# Reading a nanobody interface on a bacterial zinc finger protein, one change at a time

Target, a bacterial zinc finger CGNR domain-containing protein: MLAMEPLFIGSHVAADFLNTTLTPRGEAIELIGDGASFVAWLVKAQLLDGEEAARLRRRFGVAALDGTAAEARKLRRWAGDWLGRWRESPRASYEAELRRLNELLGRASSFRELSVTKDGPRLVERMTIGEPGDLLGLVALEIAKLVAQEEPALLKRCAGAECTLWFLDRTKAHRRVFCSASACGNRAKVAAFRERQRG

Starting binder, a nanobody: QVQLVETGGGLVQPGGSLRLSCAASGFPSTVQFMGWARQVPGKGLEWVSYITASGYIYYQDSVKGRFTISRDNAKSTVYLQMNSLKPEDTAVYYCATLYYDTDEERLKFSWGQGTQVTVSS

Structure prediction before any mutation:
Amino acid sequence: MLAMEPLFIGSHVAADFLNTTLTPRGEAIELIGDGASFVAWLVKAQLLDGEEAARLRRRFGVAALDGTAAEARKLRRWAGDWLGRWRESPRASYEAELRRLNELLGRASSFRELSVTKDGPRLVERMTIGEPGDLLGLVALEIAKLVAQEEPALLKRCAGAECTLWFLDRTKAHRRVFCSASACGNRAKVAAFRERQRG
Amino acid sequence: QVQLVETGGGLVQPGGSLRLSCAASGFPSTVQFMGWARQVPGKGLEWVSYITASGYIYYQDSVKGRFTISRDNAKSTVYLQMNSLKPEDTAVYYCATLYYDTDEERLKFSWGQGTQVTVSS
Repeated sequence: MLAMEPLFIGSHVAADFLNTTLTPRGEAIELIGDGASFVAWLVKAQLLDGEEAARLRRRFGVAALDGTAAEARKLRRWAGDWLGRWRESPRASYEAELRRLNELLGRASSFRELSVTKDGPRLVERMTIGEPGDLLGLVALEIAKLVAQEEPALLKRCAGAECTLWFLDRTKAHRRVFCSASACGNRAKVAAFRERQRG
Repeated sequence: QVQLVETGGGLVQPGGSLRLSCAASGFPSTVQFMGWARQVPGKGLEWVSYITASGYIYYQDSVKGRFTISRDNAKSTVYLQMNSLKPEDTAVYYCATLYYDTDEERLKFSWGQGTQVTVSS
């Protein structure tokens, strides 16, 4: 049976967003090419509830959501360029980049909600989506969390020759070089790979 | 390991139709995309149509309205219905997939061997 489900192998939702375009063998494949696919990705990423997604599709319509997806693809390109520089030079000035991200974060309202879990009440933050562009705030928040909470050197690109995937290295030794945790988490495999590559 | 087998190519007159099939086997996990590329003489390899795990369906501009991609989950098969064929559609058509291999725990890319489509009088 053919099963098509997105994978979230970047170990951070911001990295998974960057991975919504794939370039196997150098030709780009687009995963969020229209509004429907972008909203579906947000739901599968657990950034948007499925019932809310259905409501937003009716409220905003196809044309508005397609426009939002186009802006999401622009944001993805911009974020990839910025995060590539940030991970290598984290102390450089990024005033323009921070201003743009804060602009997206500031468009959507948020509120706190007390939710009951099996471990008792939890205080959570939810974002209000009033306009189509507010959906970009869901992704912008994840990018902001990445730069605020994670070490820049742990954000990596896969070392595979034809792989362009982004990931956050959560291994103890910080030596993950492939998008797969099992391939990067084995020090013997990494050493053997490097020896074969150098001869 | 995922293997792809294409069928349905052949010789057809301009304005005719063909239906390509790509049967997939050995799917240990989830497919990220599946679709069709073609090798046009002198132009290199280009994407024709694909379906992604997020539900996006891509069509190259030159085939929009003439080609339709579809899938049959029960048969693990993706189809490309090609209508109103033109001489410019002459190419080797390859099925392709990107999938997560559960055993190797990594993304892998697979091509079929290709099927020739020739559109001529």

Both chains are numbered sequentially. The modelled site on the target is built mostly from two loop stretches: M1 to I9, rich in greasy residues, and L22 to D34, which mixes hydrophobic side chains with the charged R25, E27 and E30. Helix residue S37 sits beside them. The nanobody covers this surface with all three CDRs and some framework residues.

Structures and outcomes alike are computed, and no experiment stands behind them. Each mutant is compared with the working design, the best one so far, and replaces it only if its prediction is better.

## 1. F33A and M34T

Both changes are in CDR1. In the working design, F33 packs against target I29 and M34 against target L2. The mutant swaps them for a small alanine and a more polar threonine.

The predicted effect is strongly negative, so the working design stays. The model gives no reliable placement for either new residue. Lost hydrophobic contact is a plausible cause, but the pair cannot say which change matters more.

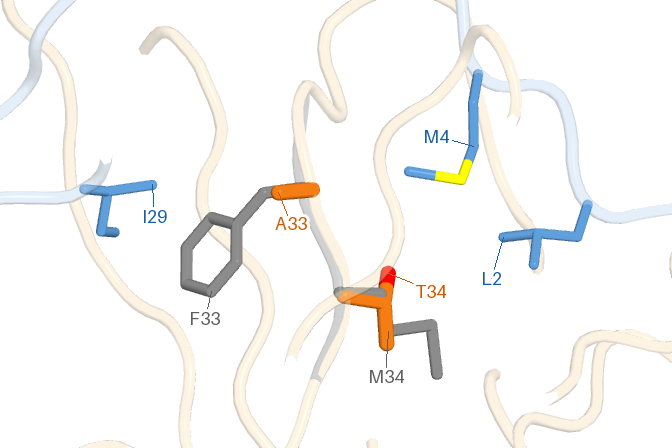
F33A and M34T, with the old side chains in gray, the new ones in orange and target residues L2, M4 and I29 in blue. The close-ups each come from a single predicted structure, whose polar contacts are dashed; the discussion ignores those that don't recur across predictions.

## 2. T30G and Q32I

CDR1 again. T30 packs on target E5, while Q32 packs on L7 and hydrogen-bonds to the backbone of E5 and L7. Glycine removes one side chain; isoleucine makes the other greasy.

This time the predicted effect is positive, and both changes are carried forward. I32 now packs on target L7 and L31, while G30 has only slight contact with A3 and E5. A hydrophobic side chain probably suits that leucine pair, though the two changes share the credit.

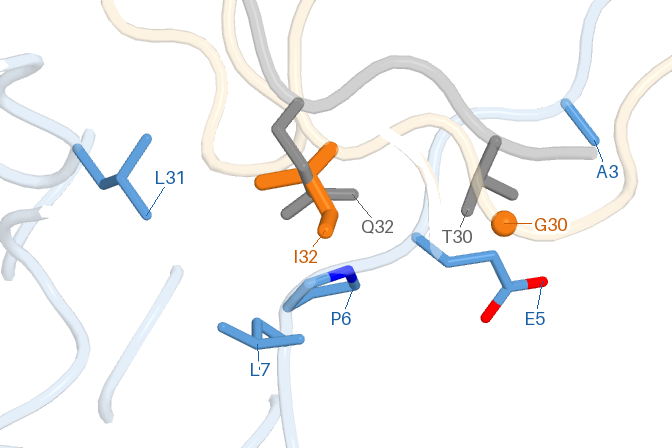
T30G and Q32I, near target residues A3, E5, P6, L7 and L31.

## 3. Y50N

Y50, in CDR2, packs on target I29 and hydrogen-bonds to the backbone of E30. Asparagine is polar too, but smaller and not aromatic.

The predicted effect is negative, and the change is dropped. N50 makes no lasting contact with the target, although binder Y100 gains packing on L7. Asparagine is probably too small to replace what the tyrosine does here.

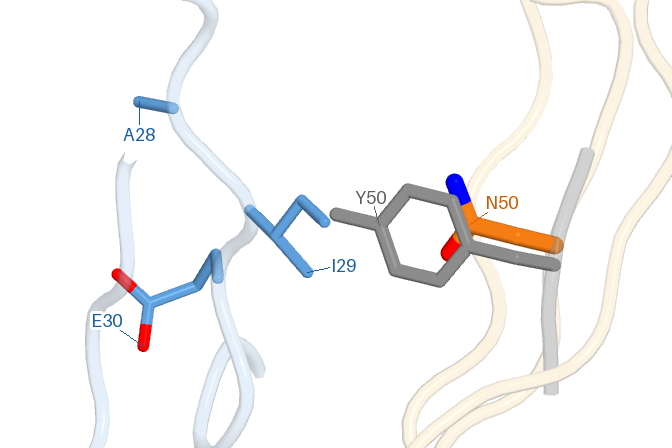
Y50N, near target residues A28, I29 and E30.

## 4. Y50D and Y100F

Position 50 changes again, now to a negatively charged residue. Alongside it, Y100 in CDR3, which packs on target I9, loses its hydroxyl group.

A strongly negative predicted effect follows, and the working design is unchanged. Neither new residue is placed with confidence, so there are no contacts to interpret. Aspartate next to I29 and acidic E30 looks unfavorable, but the share due to Y100F is unknown.

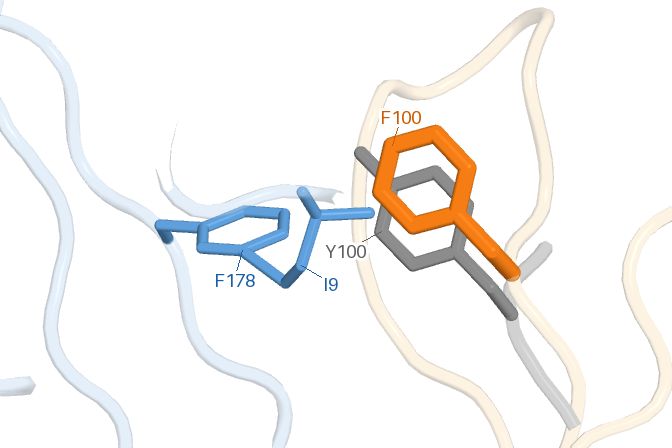
Y100F, near target residues I9 and F178.

## 5. F109D

F109 lies late in CDR3 and packs on target P24 and I29. The change trades a large aromatic ring for a small negative charge.

The predicted effect is positive, and D109 joins the working design. It forms a salt bridge with target R25. Elsewhere, binder T52 gains a hydrogen bond to the backbone of L31, and Y100 packs on L7. Opposite charges meeting at R25 are the likely reason.

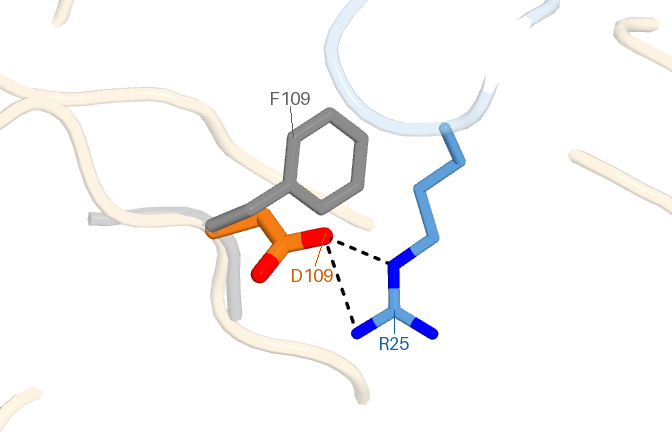
F109D, near target residue R25.

## 6. L107F

L107, also in CDR3, packs on target L7, L22 and L165. Phenylalanine keeps the position hydrophobic but makes it bulkier.

The prediction turns strongly negative, and L107 is kept. F107 still packs on L7 and L165, and trades L22 for I9; Y100 loses its contact with L7. The ring may be too large for this spot, but the contacts alone don't explain so large a drop.

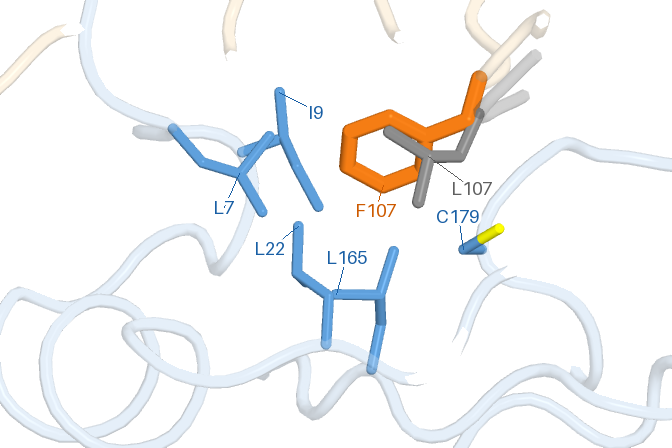
L107F, near target residues L7, I9, L22, L165 and C179.

## 7. G55N

G55 sits in CDR2 and makes only marginal contact with target S37. Asparagine adds a polar side chain.

Here the predicted effect is negative, and the glycine stays. N55 touches S37 no more than G55 did, while neighboring T52 loses its hydrogen bond to the backbone of L31. The added side chain may disturb the loop without earning a contact of its own.

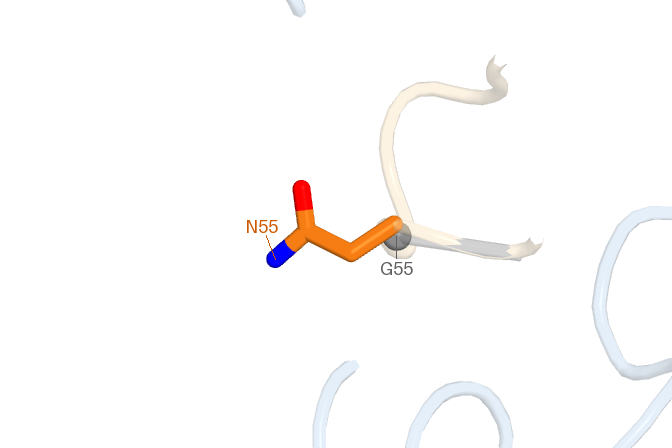
G55N, with no target residue close enough to be drawn.

## 8. Y50R and Y56F

Two CDR2 tyrosines change. Y50 still packs on I29 and bonds to the backbone of E30; Y56 packs on target E30, G33 and D34.

The predicted effect is negative, and neither change is kept. R50 gains a salt bridge with target E27 and still packs on I29, but its bond to E30 is gone. F56 keeps all its packing. Binder I32, W47 and T52 each lose a contact. The new charge pair apparently doesn't make up for these losses.

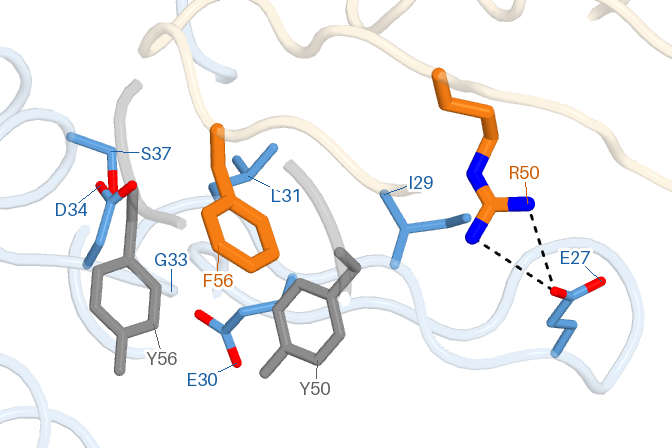
Y50R and Y56F, near target residues E27, I29, E30, L31, G33, D34 and S37.

## 9. S54T and Y56T

Both changes bring threonine into CDR2. S54 packs on target S37, and Y56 on E30, G33 and D34.

The predicted effect is strongly negative, so both are dropped. Yet T54 gains packing on P6, L31 and W41, and T56 picks up hydrogen bonds to L31, G33 and S37. What disappears is the packing of Y56. Losing that large aromatic side chain may outweigh the gains, though the pair doesn't prove it.

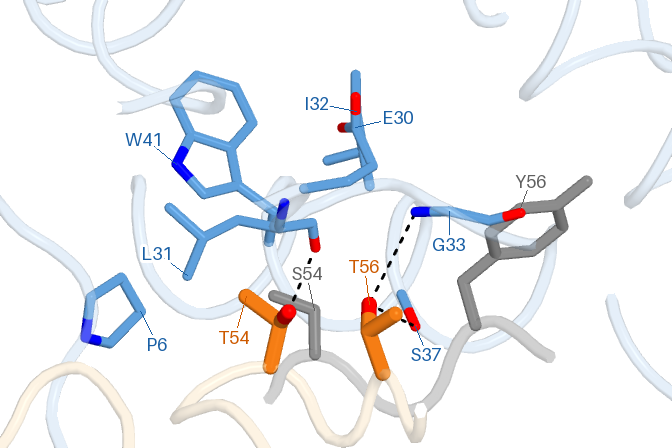
S54T and Y56T, near target residues P6, E30, L31, I32, G33, S37 and W41.

## 10. S54F and R106H

Position 54 now receives a large aromatic residue in place of serine, which packs only on S37. In CDR3, R106, which has slight contact with target C179, becomes histidine.

The predicted effect is positive, and both changes are carried forward. F54 packs on P6, F8, L31, I32, S37, W41 and K44, while H106 packs on C179. A big hydrophobic side chain probably suits this largely greasy patch, but R106H may contribute too.

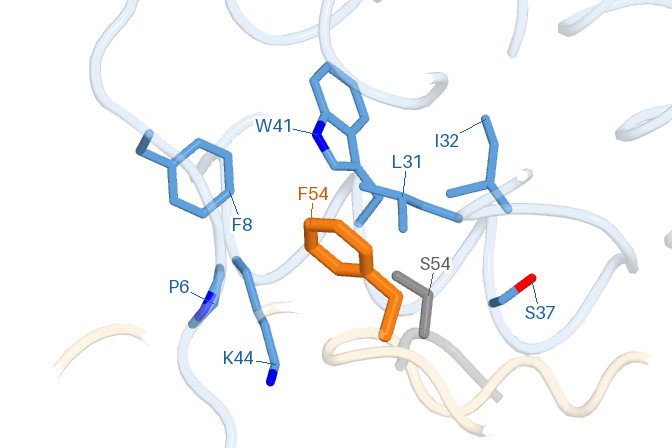
S54F, near target residues P6, F8, L31, I32, S37, W41 and K44.

## 11. F54Y and D109F

The first change adds a hydroxyl group to F54, which has the broad packing just described. The second restores phenylalanine in place of D109 and its salt bridge with R25.

The predicted effect is neutral, and the working design stays. Y54 keeps most of the packing, loses F8 and gains a hydrogen bond to the backbone of L7. F109 packs on P24 and R25. Gains and losses may cancel, but the pair cannot show how.

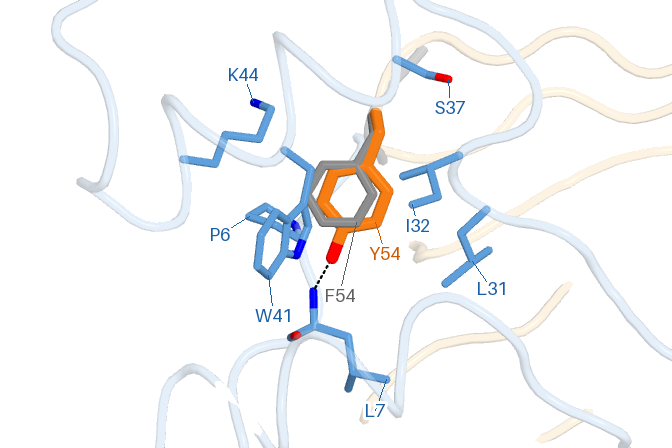
F54Y, near target residues P6, L7, L31, I32, S37, W41 and K44.

## 12. F33A and S110R

F33A returns, again removing a ring that packs on I29. S110, in CDR3, has no lasting target contact and becomes arginine.

Now the predicted effect is positive, and both changes enter the working design. A33 only grazes M4 and I29, and R110 makes no lasting contact. Nearby, G30 and V31 gain backbone hydrogen bonds to E5 and A3. Why the prediction improves is not clear from the contacts.

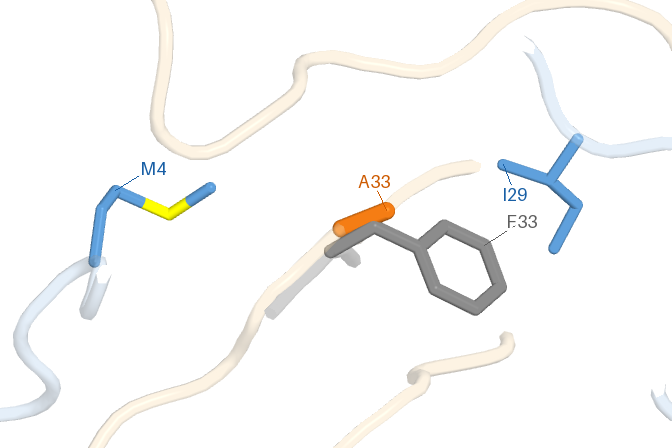
F33A, near target residues M4 and I29.

## 13. G30I and D109E

G30 makes a backbone hydrogen bond to target E5, and D109 a salt bridge with R25. Isoleucine adds bulk to the first; glutamate lengthens the second but keeps its charge.

The predicted effect is negative, and neither change is kept. E109 retains the salt bridge. I30 packs on E5 but loses the backbone bond, as does V31 its bond with A3. Bulk at position 30 is a possible culprit.

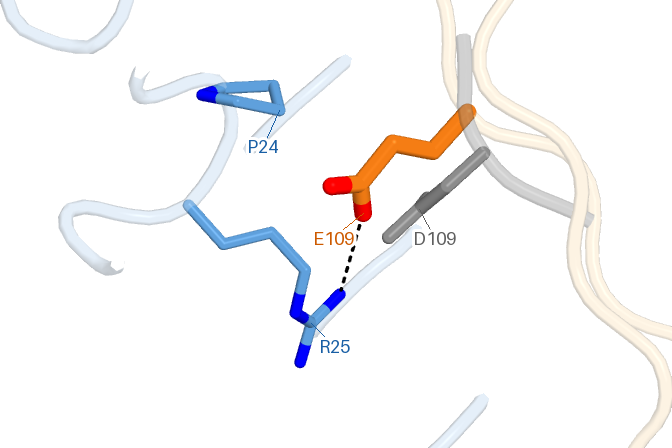
D109E, near target residues P24 and R25.

## 14. T52L and L98F

T52, in CDR2, packs on L31 and hydrogen-bonds to its backbone. L98, in CDR3, packs on L22, P24 and I29. One change removes polarity; the other adds size.

The outcome is a strongly negative predicted effect, and both originals stay. Neither new residue is confidently placed, so the model doesn't reveal which change does the harm.

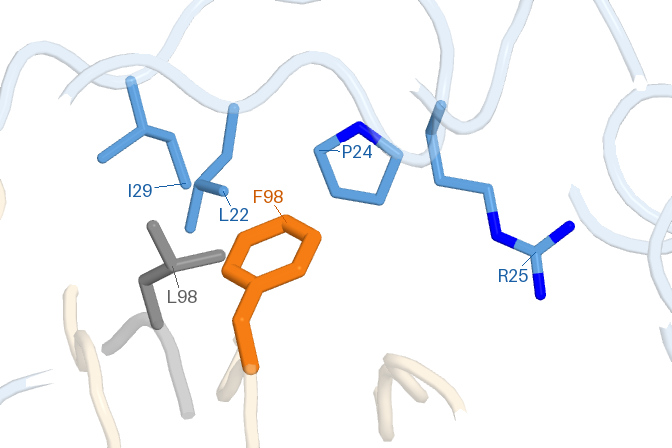
L98F, near target residues L22, P24, R25 and I29.

## 15. G30R and A53L

Both changes add bulk: arginine for G30, with its backbone bond to E5, and leucine for A53 in CDR2, which packs on M4, E5 and P6.

The predicted effect is strongly negative, and both are dropped. R30 packs on E5 and L53 reaches L7 and L31, but V31 loses its backbone bonds with A3 and E5. Crowding is a likely explanation, with the blame unassigned.

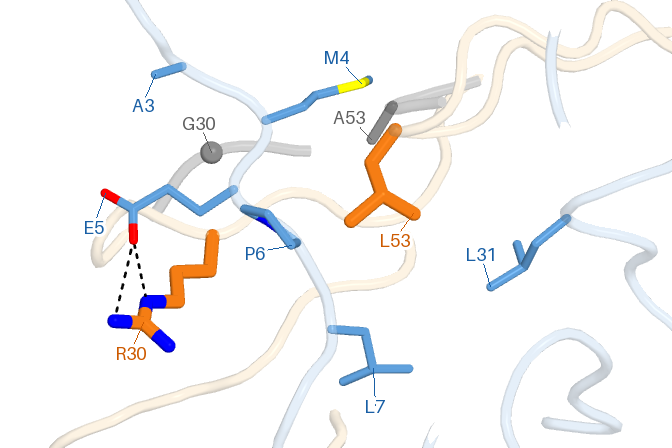
G30R and A53L, near target residues A3, M4, E5, P6, L7 and L31.

## The best design overall

The mutant with F33A and S110R remains the best. It also carries T30G, Q32I, F109D, S54F and R106H, and its predicted improvement over the start is large. Whether it binds is unknown.

Final binder: QVQLVETGGGLVQPGGSLRLSCAASGFPSGVIAMGWARQVPGKGLEWVSYITAFGYIYYQDSVKGRFTISRDNAKSTVYLQMNSLKPEDTAVYYCATLYYDTDEEHLKDRWGQGTQVTVSS

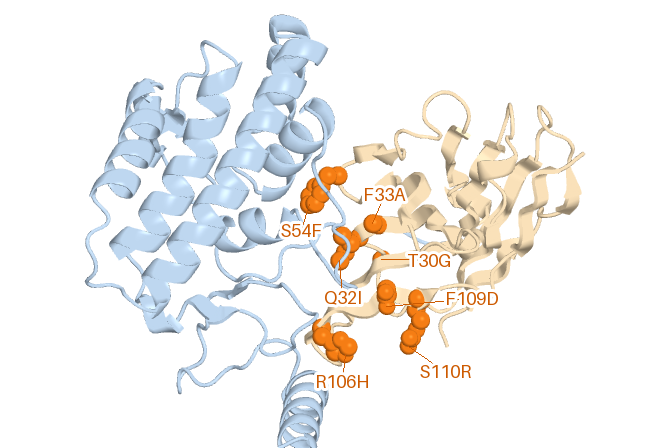
The whole final complex, with the target in pale blue, the binder in pale orange and side chains that differ from the start as orange spheres.

## What this target wants from a binder

The predictions favor a hydrophobic core with well-placed polar contacts around it. At 54, a large aromatic residue looks best, spread over P6, L31 and W41; phenylalanine and tyrosine both seem workable. Position 50 wants tyrosine: asparagine alone does worse, and aspartate and arginine fare poorly in pairs. Tyrosine also looks the safer choice at 56.

Leucine suits 107, where phenylalanine alone is costly, and isoleucine at 32 fits L7 and L31. Aspartate at 109 can pair with R25, although the neutral result with phenylalanine restored leaves its value less certain.

Avoid adding side chains where the loops run close to the target. Glycine is favored at 55, and probably at 30, with small alanine at 53. Keeping T52 and L98 is prudent, though they were only changed together. F33 appears dispensable, which casts suspicion on M34T in the first mutant without proving it. Finally, a new contact is no guarantee: several mutants gain one and are still predicted to be worse.